# Nanobody mutations against a p53 and DNA damage-regulated protein

The target is the p53 and DNA damage-regulated protein of Anaeramoeba flamelloides, or possibly one domain of it.

Target sequence: MDPKVKNYLCNIEQLAEEVLTEKQQIIDFDKKRQSNHESLAKLTKKKKLLENNRKIWLCLGDFFMKVESKKAVELIKTDQKQFDSEIKNLNTSIKKKSQEIFKLQGKANLVAGFNLKPIDQNITRPLKLDK

Starting nanobody, numbered sequentially along the chain: EVQLVESGGGLVQPGGSLRLSCAASGGTIRNAGVGWFRQAPGKEREFVAAIRPSRGTIAYADSVKGRFTISADNSKNTAYLQMNSLKPEDTAVYYCAKQSDSRPPDWGQGTLVTVSS

Structure prediction before any mutation:
């Protein structure tokens, strides 16, 4: 096998593993985002709690901390912004790596005469997220 | 959905002992903080004890140190609170709490502990 073709295939394999890992990370962040969305909806329905800014117990640090309810809403909203940002960054990274995989596949095909195995559909398929 | 079911509450004399259990379903306790809170009539819910089984870290409220012991059994997905040397001021509804993916904890329904002569 041509050494250039071996290098292209090795790089493709590494990028594909990274794409699959990043897709799993998006799934994990999205689960957290959905859980926070539900919690925020429940908190905003408790009007007396928010109007009086009563303290509630939150998951914070290793265990639990008592925080004012308006601060609790603010913390959850900040978490949601962070999850949105992480998912956006991962999607951008996956898009770039997917483009590089196609580019390397094209280079390998030109050298090897077009007898290479097709790219796994799971790598290139758009990620579907639960709503 | 995560569900927490407390058990083991009841009526006990001062100086007596009780063991509370918090069985979790729909989520594992291994990598989460799990704790006990209590609420006496007319008072706010207060922290009693917590454990993080994966790290082995434990915290107690000052009012229960030396009398209460928190533990967990990961295979049963259950946290325990052993309460010794009970006093009338320990009378409360005891709630189990579990850290969740969101900021508000998952809460159980509560179990009543009454310490009375």
């Amino acid at each position: 096998m041509d050494p250039k073709v071996k290098n292209y295939l090795c790089n493709i394999e590494q990028l594909a593993e990274e794409v699959l890992t990043e897709k799993q990370q998006i799934i994990d962040f999205d689960k957290k985002r959905q859980s926070n969305h539900e919690s925020l909806a429940k908190l905003t329905k408790k009007k007396k709690l928010l109007e009086n800014n009563r303290k509630i117990w939150l998951c914070l640090g290793d265990f639990f901390m008592k925080v004012e309810s308006k601060k609790a809403v603010e913390l959850i909203k900040t978490d949601q912004k962070q999850f949105d940002s992480e998912i956006k960054n991962l999607n951008t990274s996956i898009k770039k790596k997917s483009q590089e995989i196609f580019k390397l596949q094209g280079k390998a095909n030109l050298v090897a005469g077009f007898n290479l195995k097709p790219i796994d559909q799971n790598i290139t398929r758009p990620l579907k997220l639960d709503k | 959905e995560v569900q927490l079911v407390e058990s083991g509450g009841g009526l006990v004399q001062p100086g007596g002992s009780l063991r509370l259990s918090c069985a979790a379903s729909g989520g594992t306790i291994r990598n989460a903080g799990v704790g006990w809170f209590r609420q006496a009539p007319g008072k706010e819910r207060e922290f009693v004890a917590a454990i993080r089984p994966s790290r082995g870290t434990i915290a107690y409220a000052d009012s229960v140190k030396g009398r209460f012991t928190i533990s967990a059994d990961n295979s049963k997905n259950t946290a325990y609170l052993q309460m010794n040397s009970l006093k009338p001021e320990d009378t409360a509804v005891y709630y189990c709490a579990k850290q969740s993916d969101s900021r508000p904890p998952d809460w159980g329904q509560g179990t009543l502990v009454t310490v009375s002569s």

Every structure and every effect on binding described here is a model's prediction, and none is measured.

## CDR1 and CDR2 at the target's loop and strand

Trial 1 changes R to K at position 52 in CDR2, where the arginine just grazes target G61 and D62. Predicted affinity falls sharply, and the starting design remains the current lead. The model cannot place the variant reliably. Since lysine keeps the charge, the shape or hydrogen bonding of arginine may matter, though such light contacts do not explain so large a loss.

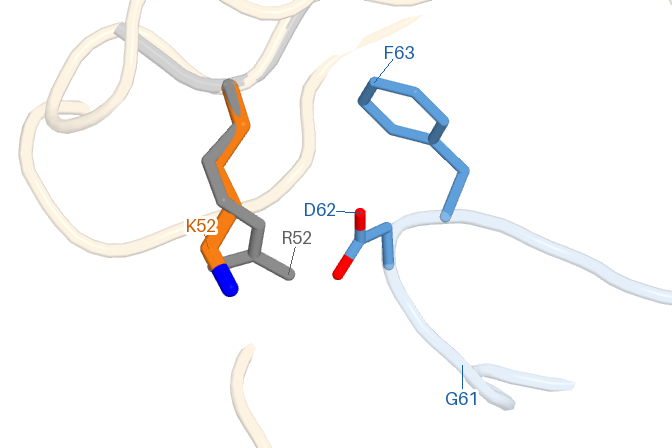
R to K at position 52, overlaid on the earlier pose, with the old side chain gray, the new one orange and target G61, D62 and F63 blue. Only one of the repeated predictions is pictured each time, with dashes for its possible hydrogen bonds; some don't hold up in repeat predictions, and the text doesn't count them.

Trial 2 combines G to S at position 35 in CDR1 with I to L at position 51 in CDR2. Binder G35 brushes target F64, while I51 has no lasting contact. The variant is far less likely to bind, by the model, and its placement is uncertain. Serine might crowd target F64, or leucine might disturb the nanobody's own packing.

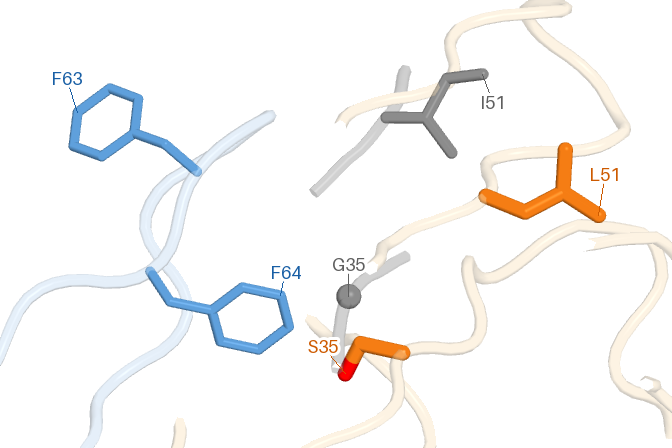
G to S at position 35 and I to L at position 51, with target F63 and F64.

## CDR3 between the target's helices and strands

Trial 3 makes A to L at position 50 in CDR2 and R to F at position 103 in CDR3. Binder A50 rests on target F64. R103 lies against target L58 and I76, pairs its backbone with that of C59 and forms a salt bridge with D79.

Predicted affinity falls. L50 still meets target F64, but the nanobody shifts: F103 sits against target L43, K46 and I56, with a backbone hydrogen bond to S39. Binder D101 gains a hydrogen bond to target S35 but nears target E38, and binder R55 nears target K32. These like-charge pairings and the missing salt bridge may outweigh the new packing.

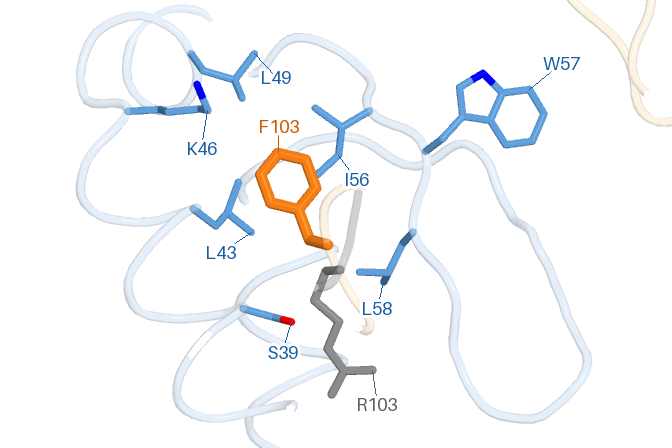
R to F at position 103, with the old binder overlaid on the new pose near target S39, L43, K46 and I56.

Trial 4 changes P to F at position 104 and P to R at position 105. P104 contacts target S39, L58 and I76, and P105 lies on target W57, C59 and F64. Predicted affinity falls steeply, and no dependable complex emerges. Two bulky replacements may overfill the site, or CDR3 may lose a shape that the prolines support.

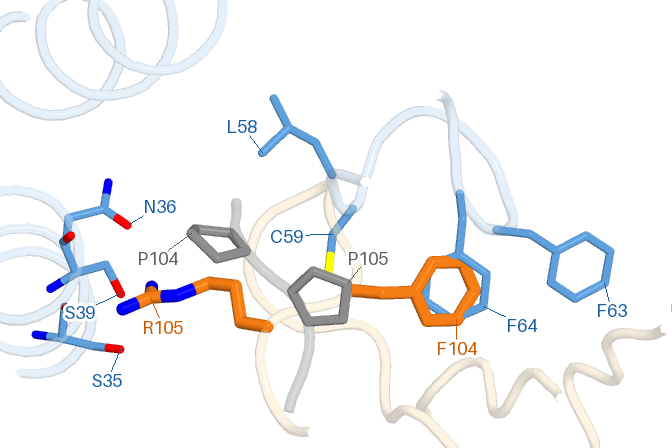
P to F at position 104 and P to R at position 105, overlaid on the earlier pose near target S39, L58, C59 and F64.

Trial 5 is a single mutation, R to Q at position 103, replacing the salt-bridge partner of target D79. By the model, this variant is less likely to bind, and its contacts are too uncertain to read. Glutamine can hydrogen bond but is shorter and neutral, which suggests that reach and positive charge are useful here.

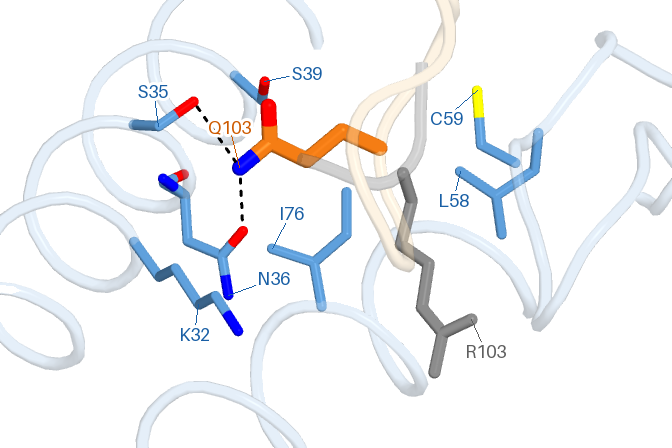
R to Q at position 103, with target N36, L58, C59 and I76.

Trial 6 pairs A to L at position 50, beside target F64, with R to N at position 103, beside target L58, C59, I76 and D79. Predicted affinity falls, and the model finds no convincing arrangement. Losing the arginine could be enough, as in trial 5, so the effect of L50 is unresolved.

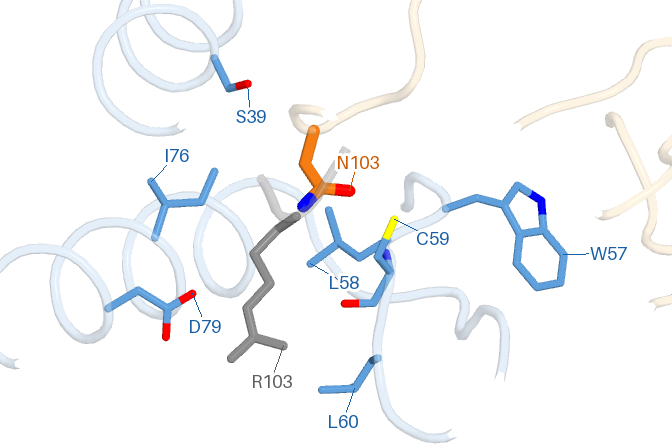
R to N at position 103, overlaid on the earlier pose near target L58, C59, I76 and D79.

Trial 7 changes D to S at position 101, where the aspartate leans on target K32. The model rates the variant much less likely to bind and cannot settle its position. A small neutral serine may offer this lysine-bearing helix neither an opposite charge nor much surface to lie against.

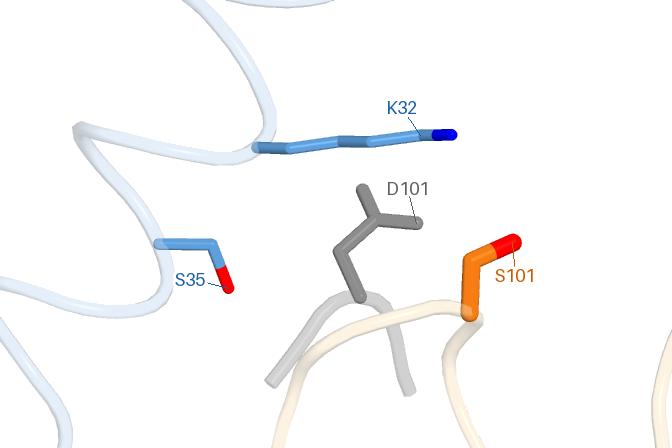
D to S at position 101, overlaid on the earlier pose near target K32 and S35.

## The CDRs around target C59, F63 and F64

Trial 8 makes G to S at position 33, a CDR1 residue in faint contact with target F64. Predicted affinity falls a long way, with no trustworthy geometry to inspect. There may be little room for a side chain, or the loop may need backbone angles that favor glycine.

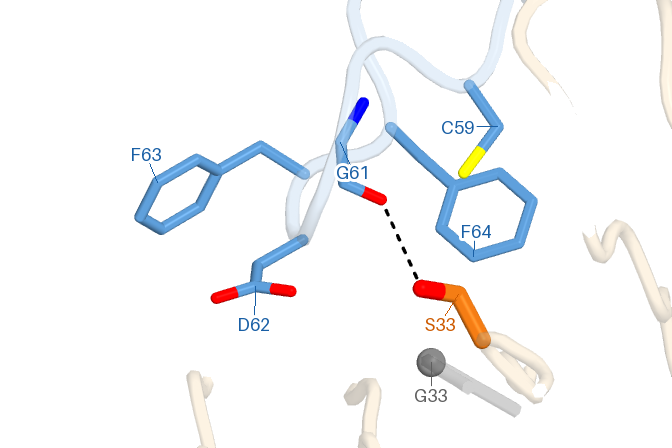
G to S at position 33, with target C59, F63 and F64.

Trial 9 combines Q to E at position 99 with P to N at position 104, both in CDR3. Q99 touches target C59, and P104 touches target S39, L58 and I76. Predicted affinity rises, and the variant becomes the current lead with both mutations.

E99 reaches target F64 as well as C59, while N104 keeps only target S39. Elsewhere, binder T57 meets target F63, and binder R103 adds a backbone hydrogen bond to target N36. The loop may be settling into a better fit, but neither mutation can take the credit alone.

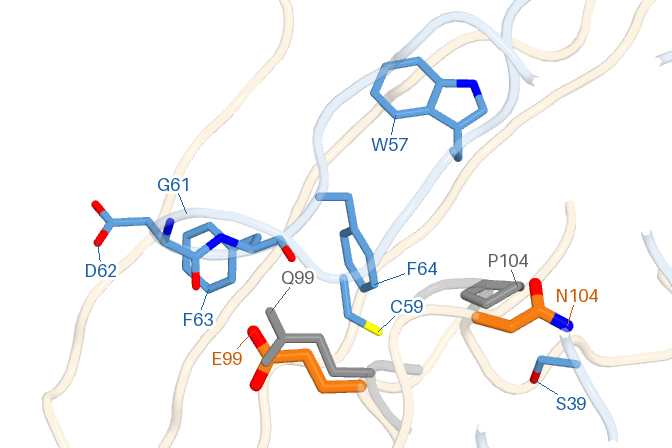
Q to E at position 99 and P to N at position 104, with target S39, C59, F63 and F64.

Trial 10 changes S to H at position 102 and P to W at position 105. S102 sits against target S35 and N36 and hydrogen bonds to S35 and S39. P105 nestles among target W57, L58, C59 and F64. The variant is far less likely to bind, by the model, which gives no reliable docking. Both sites look snug, so either larger ring could clash.

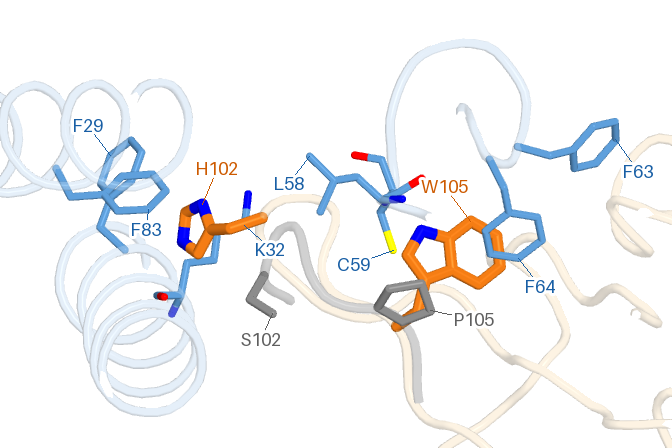
S to H at position 102 and P to W at position 105, overlaid on the earlier pose near target K32, L58, C59 and F64.

Trial 11 makes A to S at position 59 in CDR2 and R to L at position 103. Binder A59 touches target F63. R103 has its hydrogen bonds to target N36 and C59, its packing with L58 and I76, and its bridge to D79.

Predicted affinity falls. L103 keeps the backbone pairing with target C59 and fits among L58, L60, L75 and I76, but cannot form the bridge. Binder S59, A50, R52 and T57 all lose their hold on target F63, although A50 picks up target F64 and R55 pairs with target D62. Hydrophobic contact at 103 apparently does not cover the combined losses.

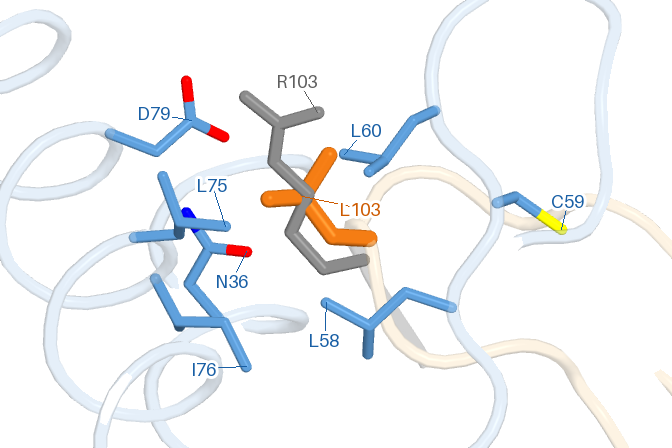
R to L at position 103, with target L58, L60, L75, I76 and D79.

Trial 12 changes S to G at position 100, which only skims target C59. Predicted affinity is essentially unchanged, and the current lead keeps its serine. Glycine skims the same residue. Binder A50 and R103 gain packing with target F64 and D79 respectively, while T57 leaves target F63 and R103 loses its bond to target N36. The serine side chain seems to contribute little.

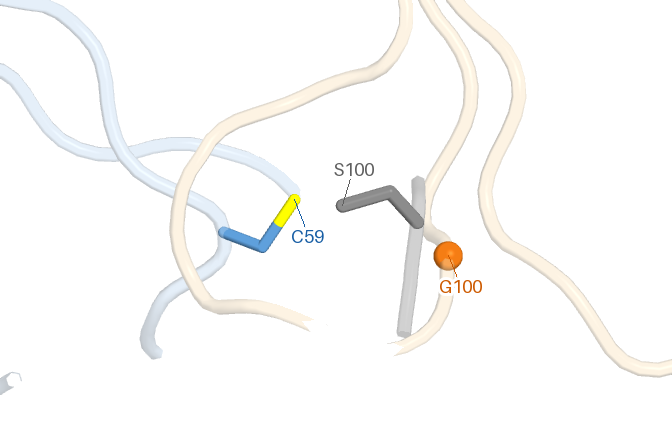
S to G at position 100, with target C59.

Trial 13 combines I to T at position 51 with R to K at position 52. I51 grazes target F63, while R52 now lies against F63 and hydrogen bonds to the backbone of target D62. The model finds the variant less likely to bind.

T51 makes no stable contact. Binder K52 and R55 both form salt bridges with target D62, but positions 52 and 57 lose target F63, and E99 loses target F64. Together with trial 1, this suggests that charge alone cannot replace arginine's flat, hydrogen-bonding tip, although T51 may share responsibility.

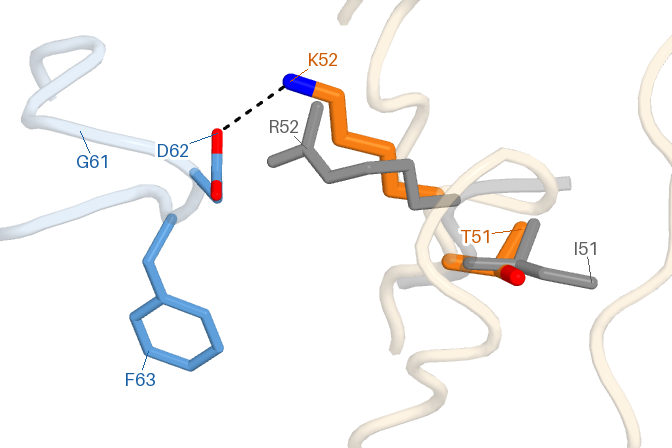
I to T at position 51 and R to K at position 52, with target G61, D62 and F63.

## CDR3 along the target helix from D28 to L43

Trial 14 makes R to S at position 52 and S to W at position 102. R52 engages target D62 and F63, and S102 tucks against target S35, N36 and S39. Predicted affinity falls heavily, leaving the complex poorly defined. Serine probably cannot reach the arginine's partners, and tryptophan may collide with the helix.

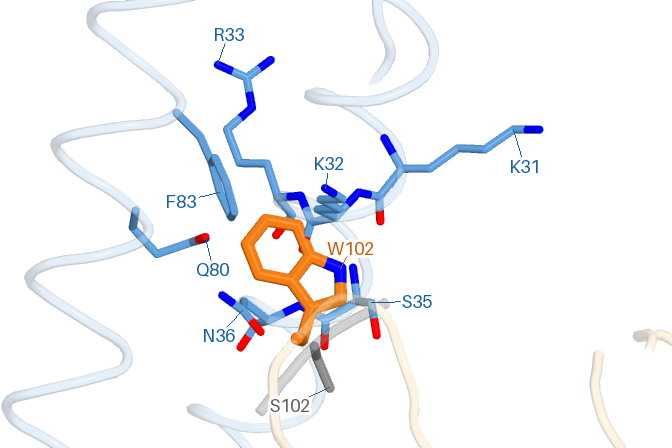
S to W at position 102, overlaid on the earlier pose near target K32, S35 and N36.

Trial 15 changes N to L at position 104, where the asparagine touches target S39. The variant is more likely to bind, by the model, and becomes the current lead. L104 keeps that contact and extends to target L43. This mutation stands alone, and hydrophobic packing between the leucines is the likely source of the gain.

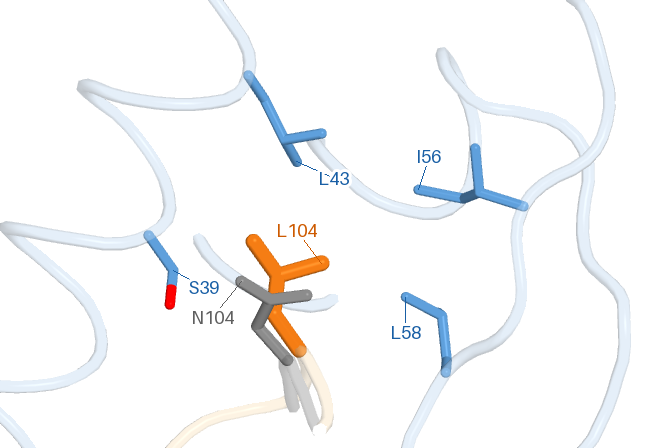
N to L at position 104, with target S39, L43, I56 and L58.

Trial 16 pairs D to W at position 101 with S to G at position 102. In the current lead, D101 lies against target K31 and K32, with a salt bridge to K31. S102 contacts target S35 and N36 and hydrogen bonds to S39. Predicted affinity rises, and both mutations join the current lead.

W101 spreads over target D28, K31 and K32, G102 makes a backbone hydrogen bond to target S35, and R103 gains target L75. A broad ring on the lysines' hydrocarbon stems may compensate for the lost charge in a way the serine of trial 7 cannot. Glycine may also help the loop approach, and the two effects cannot be separated.

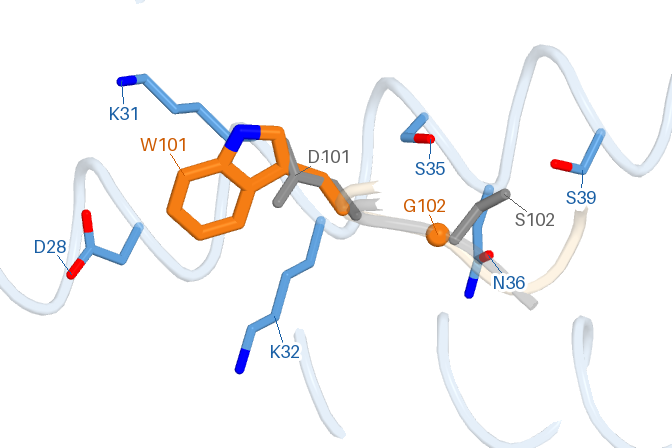
D to W at position 101 and S to G at position 102, with target D28, K31, K32 and S35.

Trial 17 makes V to I at position 34 in CDR1 and L to A at position 104. V34 brushes target F64, and L104 now rests on target S39, K42 and L43. Predicted affinity falls sharply, so neither mutation is kept.

I34 still only brushes target F64, while A104 loses the helix and just grazes target W57 and C59. Binder R45 and F47 lose target W57, and W101 trades target D28 for S35 and L60. Binder R52 gains a bond to the backbone of target G61. Removing the leucine plausibly loosens the wider interface, though I34 could also disturb the nanobody's core.

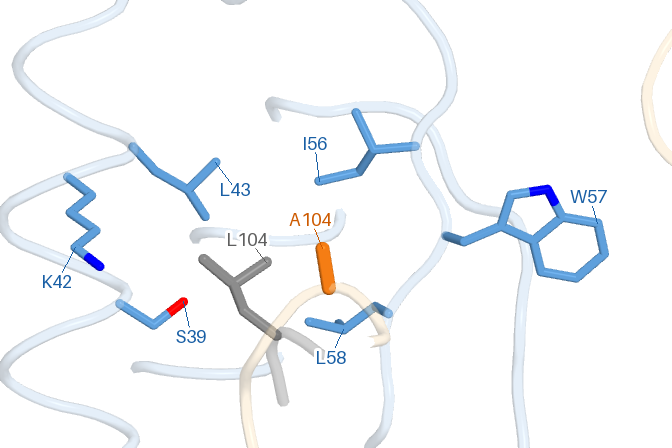
L to A at position 104, with target S39, K42, L43 and W57.

## The whole interface

The best design comes from trial 16 and is far more likely to bind than the start, by the model. Its changed residues are E99, W101, G102 and L104, all in CDR3.

Final sequence: EVQLVESGGGLVQPGGSLRLSCAASGGTIRNAGVGWFRQAPGKEREFVAAIRPSRGTIAYADSVKGRFTISADNSKNTAYLQMNSLKPEDTAVYYCAKESWGRLPDWGQGTLVTVSS

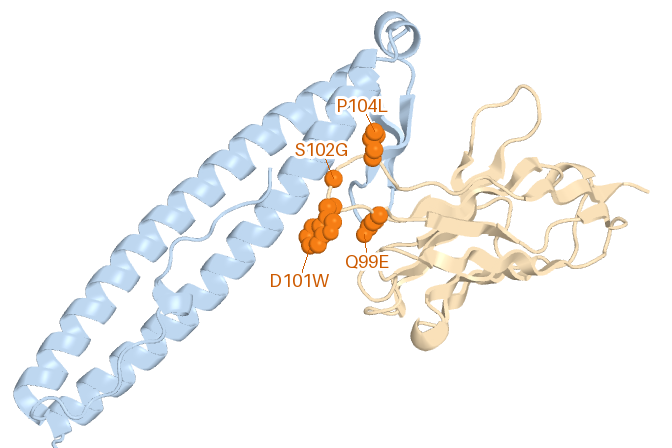
The final complex, with the target pale blue, the binder pale orange and the side chains that differ from the start as orange spheres.

The predictions favor a binder that covers the target's aromatic patch. Binder F37, F47, P105 and W107 meet target W57, while F37, A97, E99 and P105 meet target F64. Binder A50, R52 and A59 cover target F63, with arginine preferred to lysine at 52. The framework adds a salt bridge from E44 to target K66 and a backbone hydrogen bond from R45 to target W57, though no trial tests the framework.

In CDR3, the predictions favor arginine at 103 to reach target D79 and a hydrophobic leucine at 104 to reach target L43. They also favor a broad aromatic at 101 together with glycine at 102. They disfavor serine at 33 or 101 and neutral replacements for R103. On the weaker evidence of paired mutations, they also argue against serine at binder position 35, bulky residues at 102 or 105, and alanine at 104.